The starting design is a nanobody modelled against a heme-binding protein from Pseudomonadota.

Target sequence: MKPEIAQQMAEAAMIHCREAGYQVGVTVVDRFGIPQVFLRDRYAGVHVYETSRRKAWTAVSFRTGTSDLDLATQPGNSSFGIRHLSEALPLGGGLVIDGGGSMVGGIGVSGAPGPDLDDECAQAGIDAVEDQIAF

Starting nanobody: EVQLVESGGGLVQAGGSLRLSCAASGRTEIITTIGWFRQAPGKERTFVARIRRAYGTTYYADSVKGRFTISRDNAKNTVYLQMNSLKPEDTAIYYCAAKEVFGGRREFDYWGQGTQVTVSS

The two are predicted to dock like this:
Amino acid sequence: MKPEIAQQMAEAAMIHCREAGYQVGVTVVDRFGIPQVFLRDRYAGVHVYETSRRKAWTAVSFRTGTSDLDLATQPGNSSFGIRHLSEALPLGGGLVIDGGGSMVGGIGVSGAPGPDLDDECAQAGIDAVEDQIAF
Amino acid sequence: EVQLVESGGGLVQAGGSLRLSCAASGRTEIITTIGWFRQAPGKERTFVARIRRAYGTTYYADSVKGRFTISRDNAKNTVYLQMNSLKPEDTAIYYCAAKEVFGGRREFDYWGQGTQVTVSS
């Protein structure tokens, strides 16, 4: 994905959370899980680089949102072992980015009061650049 | 392996209501989304509504917004489609479909056999 588009996406996600009252970190990764952009709001927590990056990495690696992966990897489920991977973070706030019919990367958001709110901010980032990644 | 069984279809007059049920069985823990599709005779299957397991988020086709409501009973592994203010154009075979966490990102992985809904004028 073009770095300029990744930066716009990350900024839109961060601003969406800020307008909702939350200070977050946002990481956008390419289709290989390598960070292209990280933005941290002024007062976001210390962990948000690690957690947002790992959420983005997890979404791309398993080709699914991290909130869905959270539910599928609970104790007792056959996929529970995914939680033991050092980079995996199956916690809501990570989304797959699709463009032109294929996965082009992932976005991770951390620092909102709950993972559902992290997901909302991540989706707002994607929506802000939707026209630019559809082609 | 996931099996989906629809029920609740039938004949109803225009303006009436029906509630469809989709009962899921098997490895239901891998299901992320359950949705409804419909296919009228001679037409392509089209999206109606879906509900995500995560947070219960719902989405509707424009043609059914405000008339149809999708809901989930987790205790029964069942998803419902409440269809109100039915029109003859809603006549179709209604299919339940489910998306699994590791399946294709753009496709539903499991499909029911369908239930007929017929709306007479």

Residues are numbered sequentially along each chain, not by an antibody scheme. All structures and all changes in affinity described here are computed predictions, untested by experiment.

All three binding loops touch the target. In CDR1, Glu29 rests against target Asn77 and Thr32 against target Asp68. CDR2 lies along the helix bearing that aspartate: Arg52 forms a salt bridge with it and a hydrogen bond to target Ser67, Arg53 meets target Leu71, and Ala54 and Tyr55 also contact Ser67, with the tyrosine reaching target Asp116.

In CDR3, Val101 sits against target Asp68, Leu69 and Ala72, and Phe102 against target Leu69, Ser79 and Ile82. Binder Arg105 pairs with target Asp98 and touches target Val96 and Met103, but lies close to the like charge of target Arg63. Each candidate is made from the working design, the best so far, and compared with it.

## Candidate 1: R27E and F102L

Predicted affinity decreases sharply with R27E and F102L, and the complex can no longer be modelled reliably. Binder Arg27 only grazes target Ser78, whereas Phe102 lies against target Leu69, Ser79 and Ile82. Leucine may cover this largely hydrophobic patch less well than an aromatic ring, but the charge reversal in CDR1 could also contribute. The starting design remains the working design.

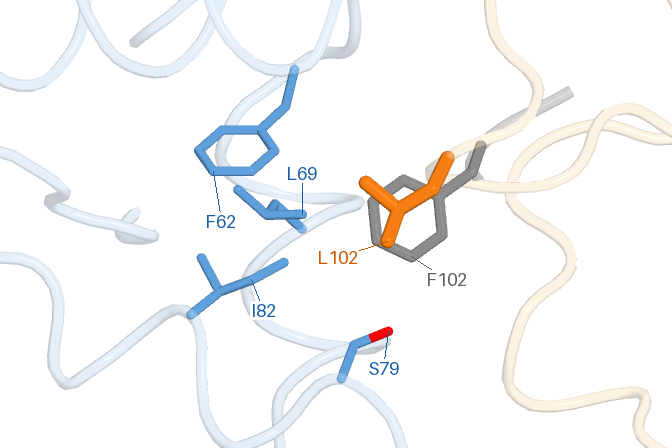
F102L beside target Phe62, Leu69, Ser79 and Ile82, with the old side chain in gray, the new one in orange and target residues in blue. Here and below, any dashes link polar atoms that lie close in one sampled model; some don't hold up in repeat predictions, and the text doesn't count them.

## Candidate 2: A54R

A54R brings a large decrease in predicted affinity and leaves the nanobody's placement uncertain. Binder Ala54 holds just a methyl group beside target Ser67. A long, charged arginine probably cannot be accommodated so near the helix, and the swap is dropped.

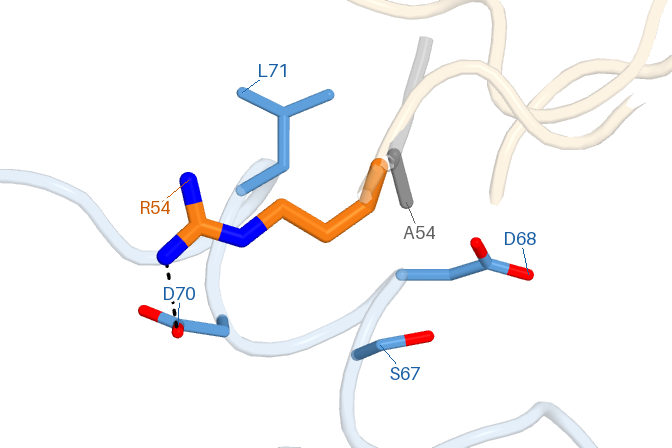
A54R with target Ser67, Asp68, Asp70 and Leu71.

## Candidate 3: Y55W and R106W

With Y55W and R106W, predicted affinity increases. Trp55 keeps the tyrosine's contacts with target Ser67 and Asp116, extends to Pro115 and forms a hydrogen bond to Asp119. An indole suits such a site, offering a broad face to proline and an NH to a carboxylate.

In CDR3, Arg106 only brushes target Gly101, while Trp106 lies against both Gly101 and Asp98. Binder Arg105 also gains a hydrogen bond to the backbone of target Arg63. Either tryptophan could account for the gain, and both enter the working design.

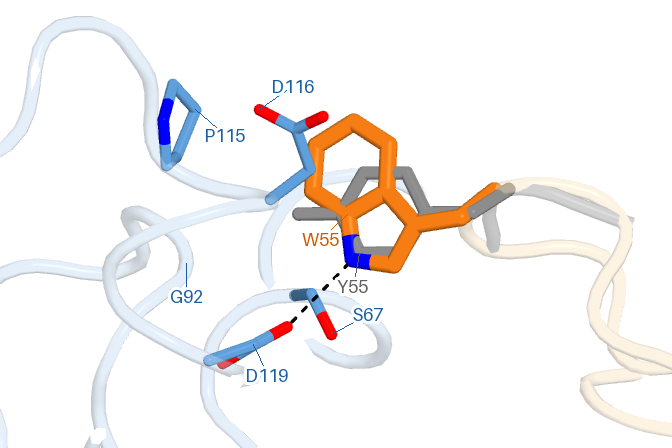
Y55W among target Ser67, Pro115, Asp116 and Asp119.

## Candidate 4: E29A, R52Y and R105I

Combining E29A, R52Y and R105I decreases predicted affinity greatly, and no dependable binding mode emerges. The swaps remove the glutamate beside target Asn77 and both arginines that pair with target aspartates, Arg52 with Asp68 and Arg105 with Asp98. Losing two salt bridges is a plausible cause, though the three effects cannot be separated here. None of the swaps is kept.

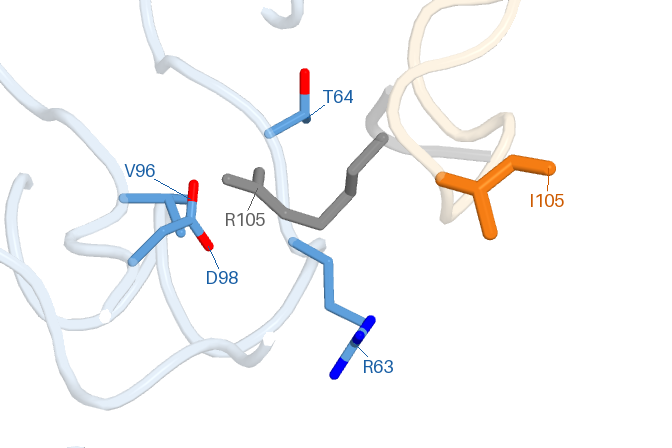
R105I, laid onto the earlier design's pose, near target Arg63, Thr64, Val96 and Asp98.

## Candidate 5: E100I, G103R and W106K

Predicted affinity increases with E100I, G103R and W106K, yet the new side chains do little directly. Binder position 100 makes no lasting contact as glutamate or isoleucine. Arg103 skims target Arg63, which the glycine did not reach, and Lys106 keeps the contact with target Asp98 but loses Gly101.

More happens elsewhere. Binder Arg52 gains a salt bridge with target Asp119, while Phe102 meets target Phe62 and forms a backbone hydrogen bond to Thr64. In exchange, Val101 leaves target Leu69, Phe102 leaves target Ser79, and Arg105 loses its hydrogen bond to the target backbone. CDR3 seems to settle differently, and the added positive charge may suit the nearby aspartates. No single swap can be credited, and all three are carried forward.

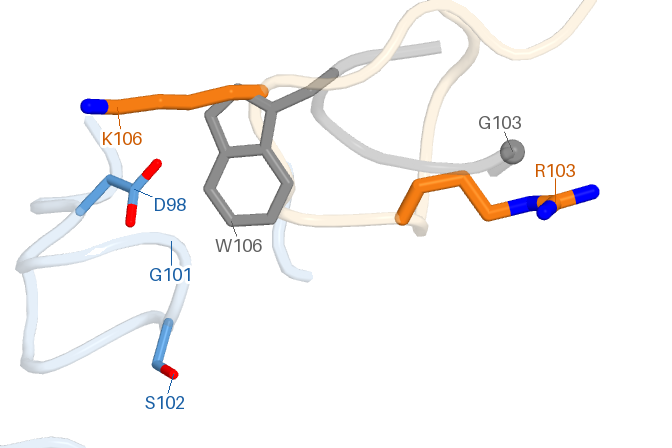
W106K and G103R, shown with target Asp98, Gly101 and Ser102.

## Candidate 6: R103K

R103K leaves predicted affinity essentially unchanged. Lysine, like arginine, only grazes target Arg63, so the guanidinium group appears to have no special role here. The working design retains Arg103.

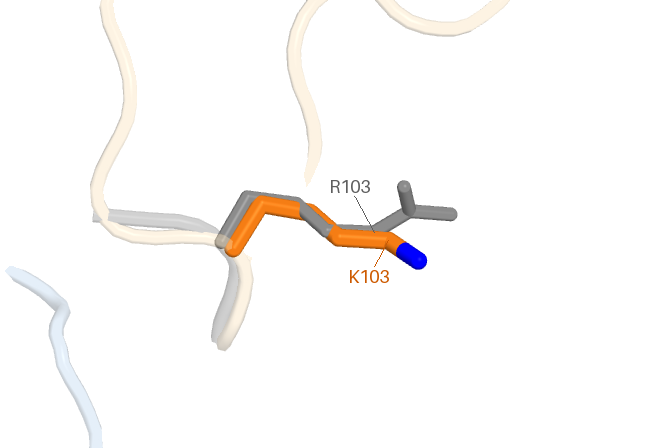
R103K, with no target residue close enough to be drawn.

## Candidate 7: E29Y and R103L

For E29Y with R103L, predicted affinity decreases. Tyr29 keeps the contact with target Asn77 and adds a hydrogen bond to Ser78, but binder Arg27 loses its own bond to that serine. Leu103 stays as marginal to target Arg63 as the arginine was. Binder Arg52 also loses its salt bridge to target Asp119, and Lys106 parts from target Asp98. The new hydrogen bond thus looks like a trade accompanied by other losses. Either swap could be responsible, and neither is adopted.

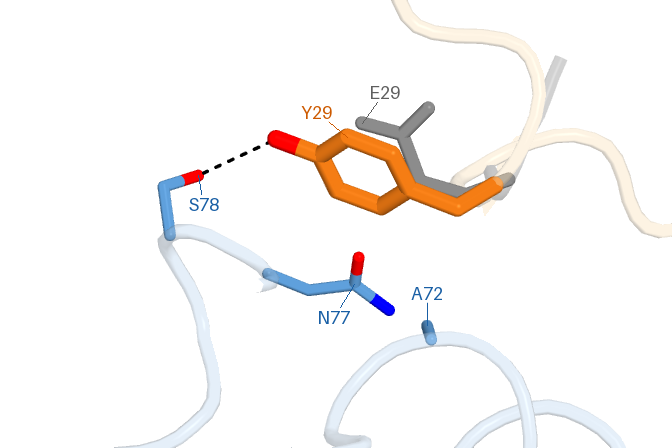
E29Y near target Ala72, Asn77 and Ser78.

## Candidate 8: A54N and W55I

A steep decrease in predicted affinity follows A54N and W55I. Asn54 stays against target Ser67 and adds a hydrogen bond to its backbone. Ile55, however, makes only glancing contact with target Ser67 and Asp119, both hydrogen-bond partners of the tryptophan, and no longer reaches Pro115 or Asp116. The bridge from binder Arg52 to Asp119 also disappears. Loss of the indole is the likelier cause, although enlarging position 54 may cost something too. Ala54 and Trp55 stay.

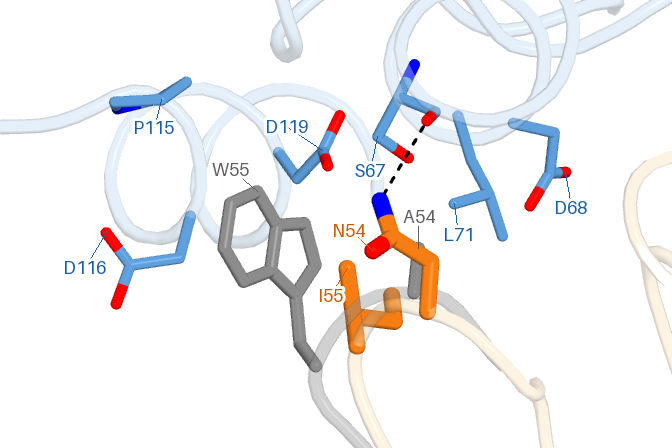
W55I and A54N with target Ser67, Asp68, Leu71, Pro115, Asp116 and Asp119.

## Candidate 9: G104L

Predicted affinity holds about level with G104L. Binder Gly104 makes a backbone-to-backbone hydrogen bond with target Arg63, which leucine exchanges for packing against target Arg63 and Met103. The Arg52 bridge to target Asp119 and the Lys106 contact with target Asp98 are lost as well. The added hydrophobic contact may offset these losses, and the working design keeps its glycine.

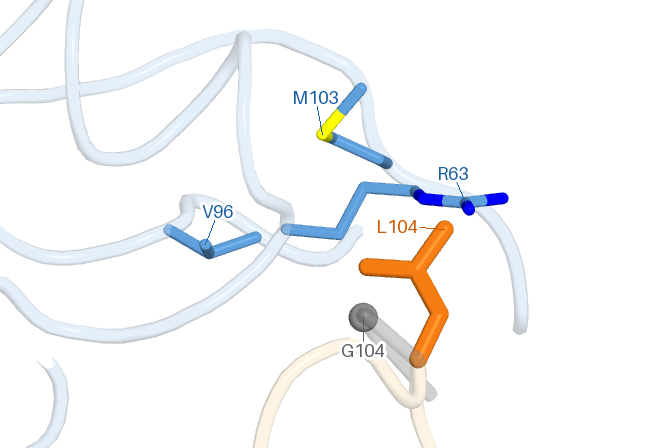
G104L beside target Arg63, Val96 and Met103.

## Candidate 10: K106S

K106S makes no appreciable difference to predicted affinity. Binder Lys106 touches target Asp98, while the shorter serine has no persistent partner. That contact therefore seems to contribute little, despite the opposite charges. With nothing gained, Lys106 remains.

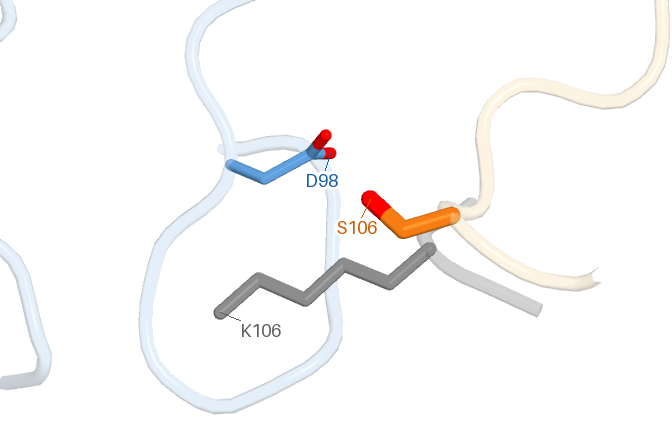
K106S with target Asp98.

## Candidate 11: V101T, F102I and G104Y

Together, V101T, F102I and G104Y decrease predicted affinity markedly, leaving no trustworthy model of the complex. In the working design, Val101 contacts target Thr64 and Ala72, Phe102 lies against target Phe62, Leu69 and Ile82, and Gly104 bonds to the backbone of target Arg63. The swaps add a hydroxyl, remove a ring and put bulk in place of glycine. This is another large loss involving Phe102, which suggests without proving that its ring matters. All three swaps are set aside.

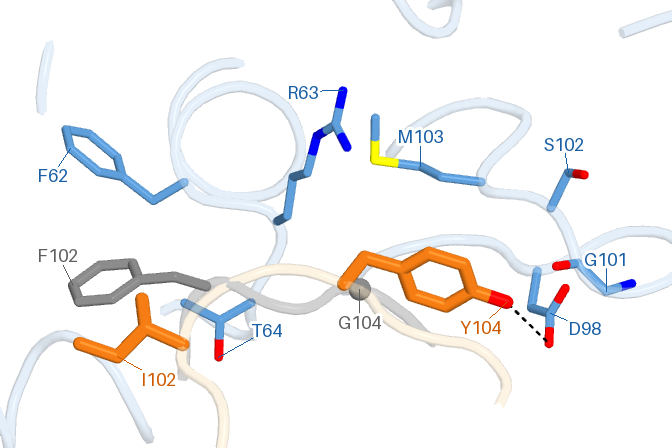
G104Y and F102I, shown with target Phe62, Arg63, Thr64, Asp98 and Met103.

## Candidate 12: T32V

Predicted affinity increases with T32V. Both residues lie against target Asp68, so the contacts alone do not explain the gain. Valine keeps threonine's branched shape but replaces its hydroxyl with a methyl, which may be easier to bury or may steady CDR1. Val32 joins the working design.

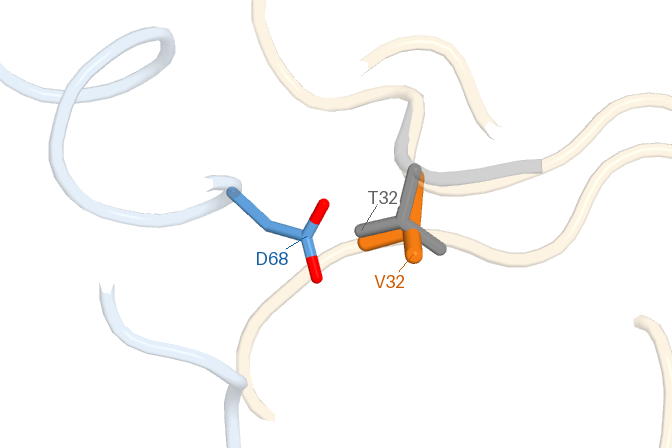
T32V next to target Asp68.

## Candidate 13: R52Y

On its own, R52Y causes a large decrease in predicted affinity. Binder Arg52 bridges target Asp68 and Asp119, whereas tyrosine holds no consistent contact. A neutral ring apparently cannot replace a flexible cation between two carboxylates. This swap could by itself account for the loss in candidate 4, and Arg52 is retained.

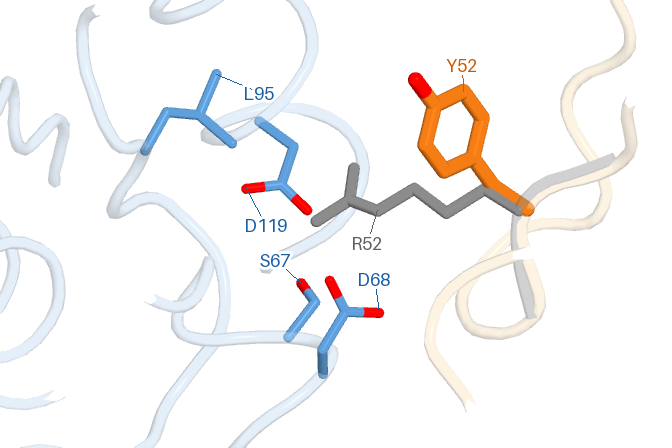
R52Y among target Ser67, Asp68, Leu95 and Asp119.

## Candidate 14: V32N

Predicted affinity decreases strongly with V32N. Asparagine still touches target Asp68, and binder Val101 gains a contact with it too, so no lost contact accounts for the result. The order of valine, then threonine, then asparagine suggests a preference for a compact, beta-branched side chain of low polarity. Val32 stays.

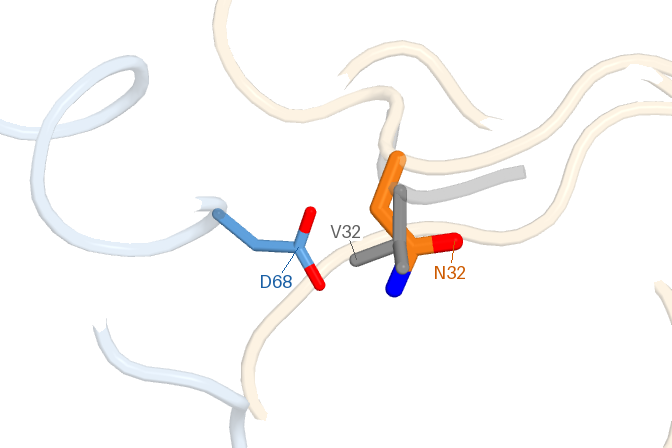
V32N next to target Asp68.

## Candidate 15: G104Y

G104Y alone leaves predicted affinity much as it was. In place of glycine's backbone bond to target Arg63, tyrosine lies against target Val96, Asp98, Ser102 and Met103 and forms a hydrogen bond to Asp98. Binder Val101 also picks up target Asp68. As with leucine, new side-chain contacts bring no net benefit, and Gly104 is kept. This tolerance points to V101T or F102I as the likelier source of the loss in candidate 11.

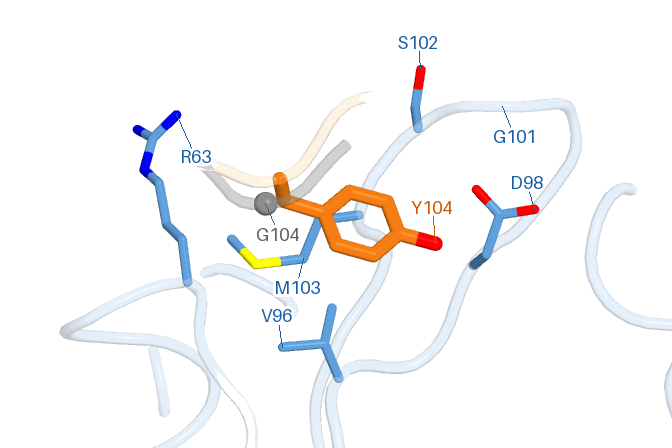
G104Y with target Arg63, Val96, Asp98, Ser102 and Met103.

## The final design and the target's preferences

The best design overall is candidate 12, which differs from the start by T32V, Y55W, E100I, G103R and R106K. Its predicted affinity is far higher than that of the starting nanobody, and its interface is modelled with moderate confidence.

Final nanobody: EVQLVESGGGLVQAGGSLRLSCAASGRTEIIVTIGWFRQAPGKERTFVARIRRAWGTTYYADSVKGRFTISRDNAKNTVYLQMNSLKPEDTAIYYCAAKIVFRGRKEFDYWGQGTQVTVSS

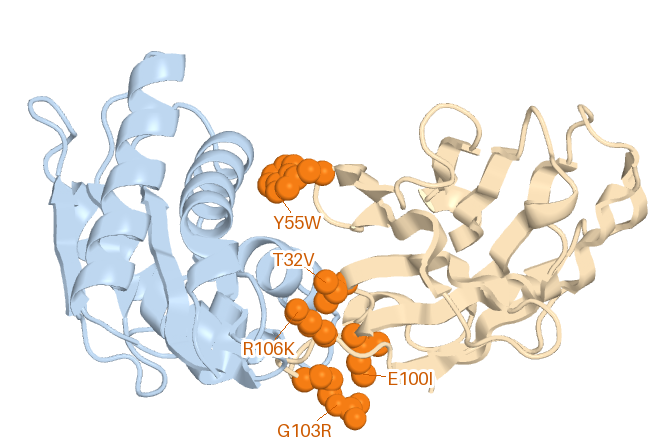
The whole final complex, with the target in pale blue, the binder in pale orange and side chains that differ from the start as orange spheres.

The predictions favor a binder centered on the target helix that carries Ser67 and Asp68. Single swaps support arginine at binder position 52 to pair with target Asp68 and Asp119, valine at 32 against Asp68, and a small alanine at 54 beside Ser67. Combined swaps suggest, less firmly, keeping tryptophan at 55 to span target Ser67, Pro115, Asp116 and Asp119, and phenylalanine at 102, next to Val101, to cover target Phe62, Leu69 and Ile82.

Binder positions 103, 104 and 106 tolerate the substitutions tried singly, and extra contacts from 104 bring no predicted gain. The changes to avoid are a neutral ring at 52, a polar amide at 32, a long side chain at 54 and, probably, aliphatic replacements for the aromatic residues at 55 and 102.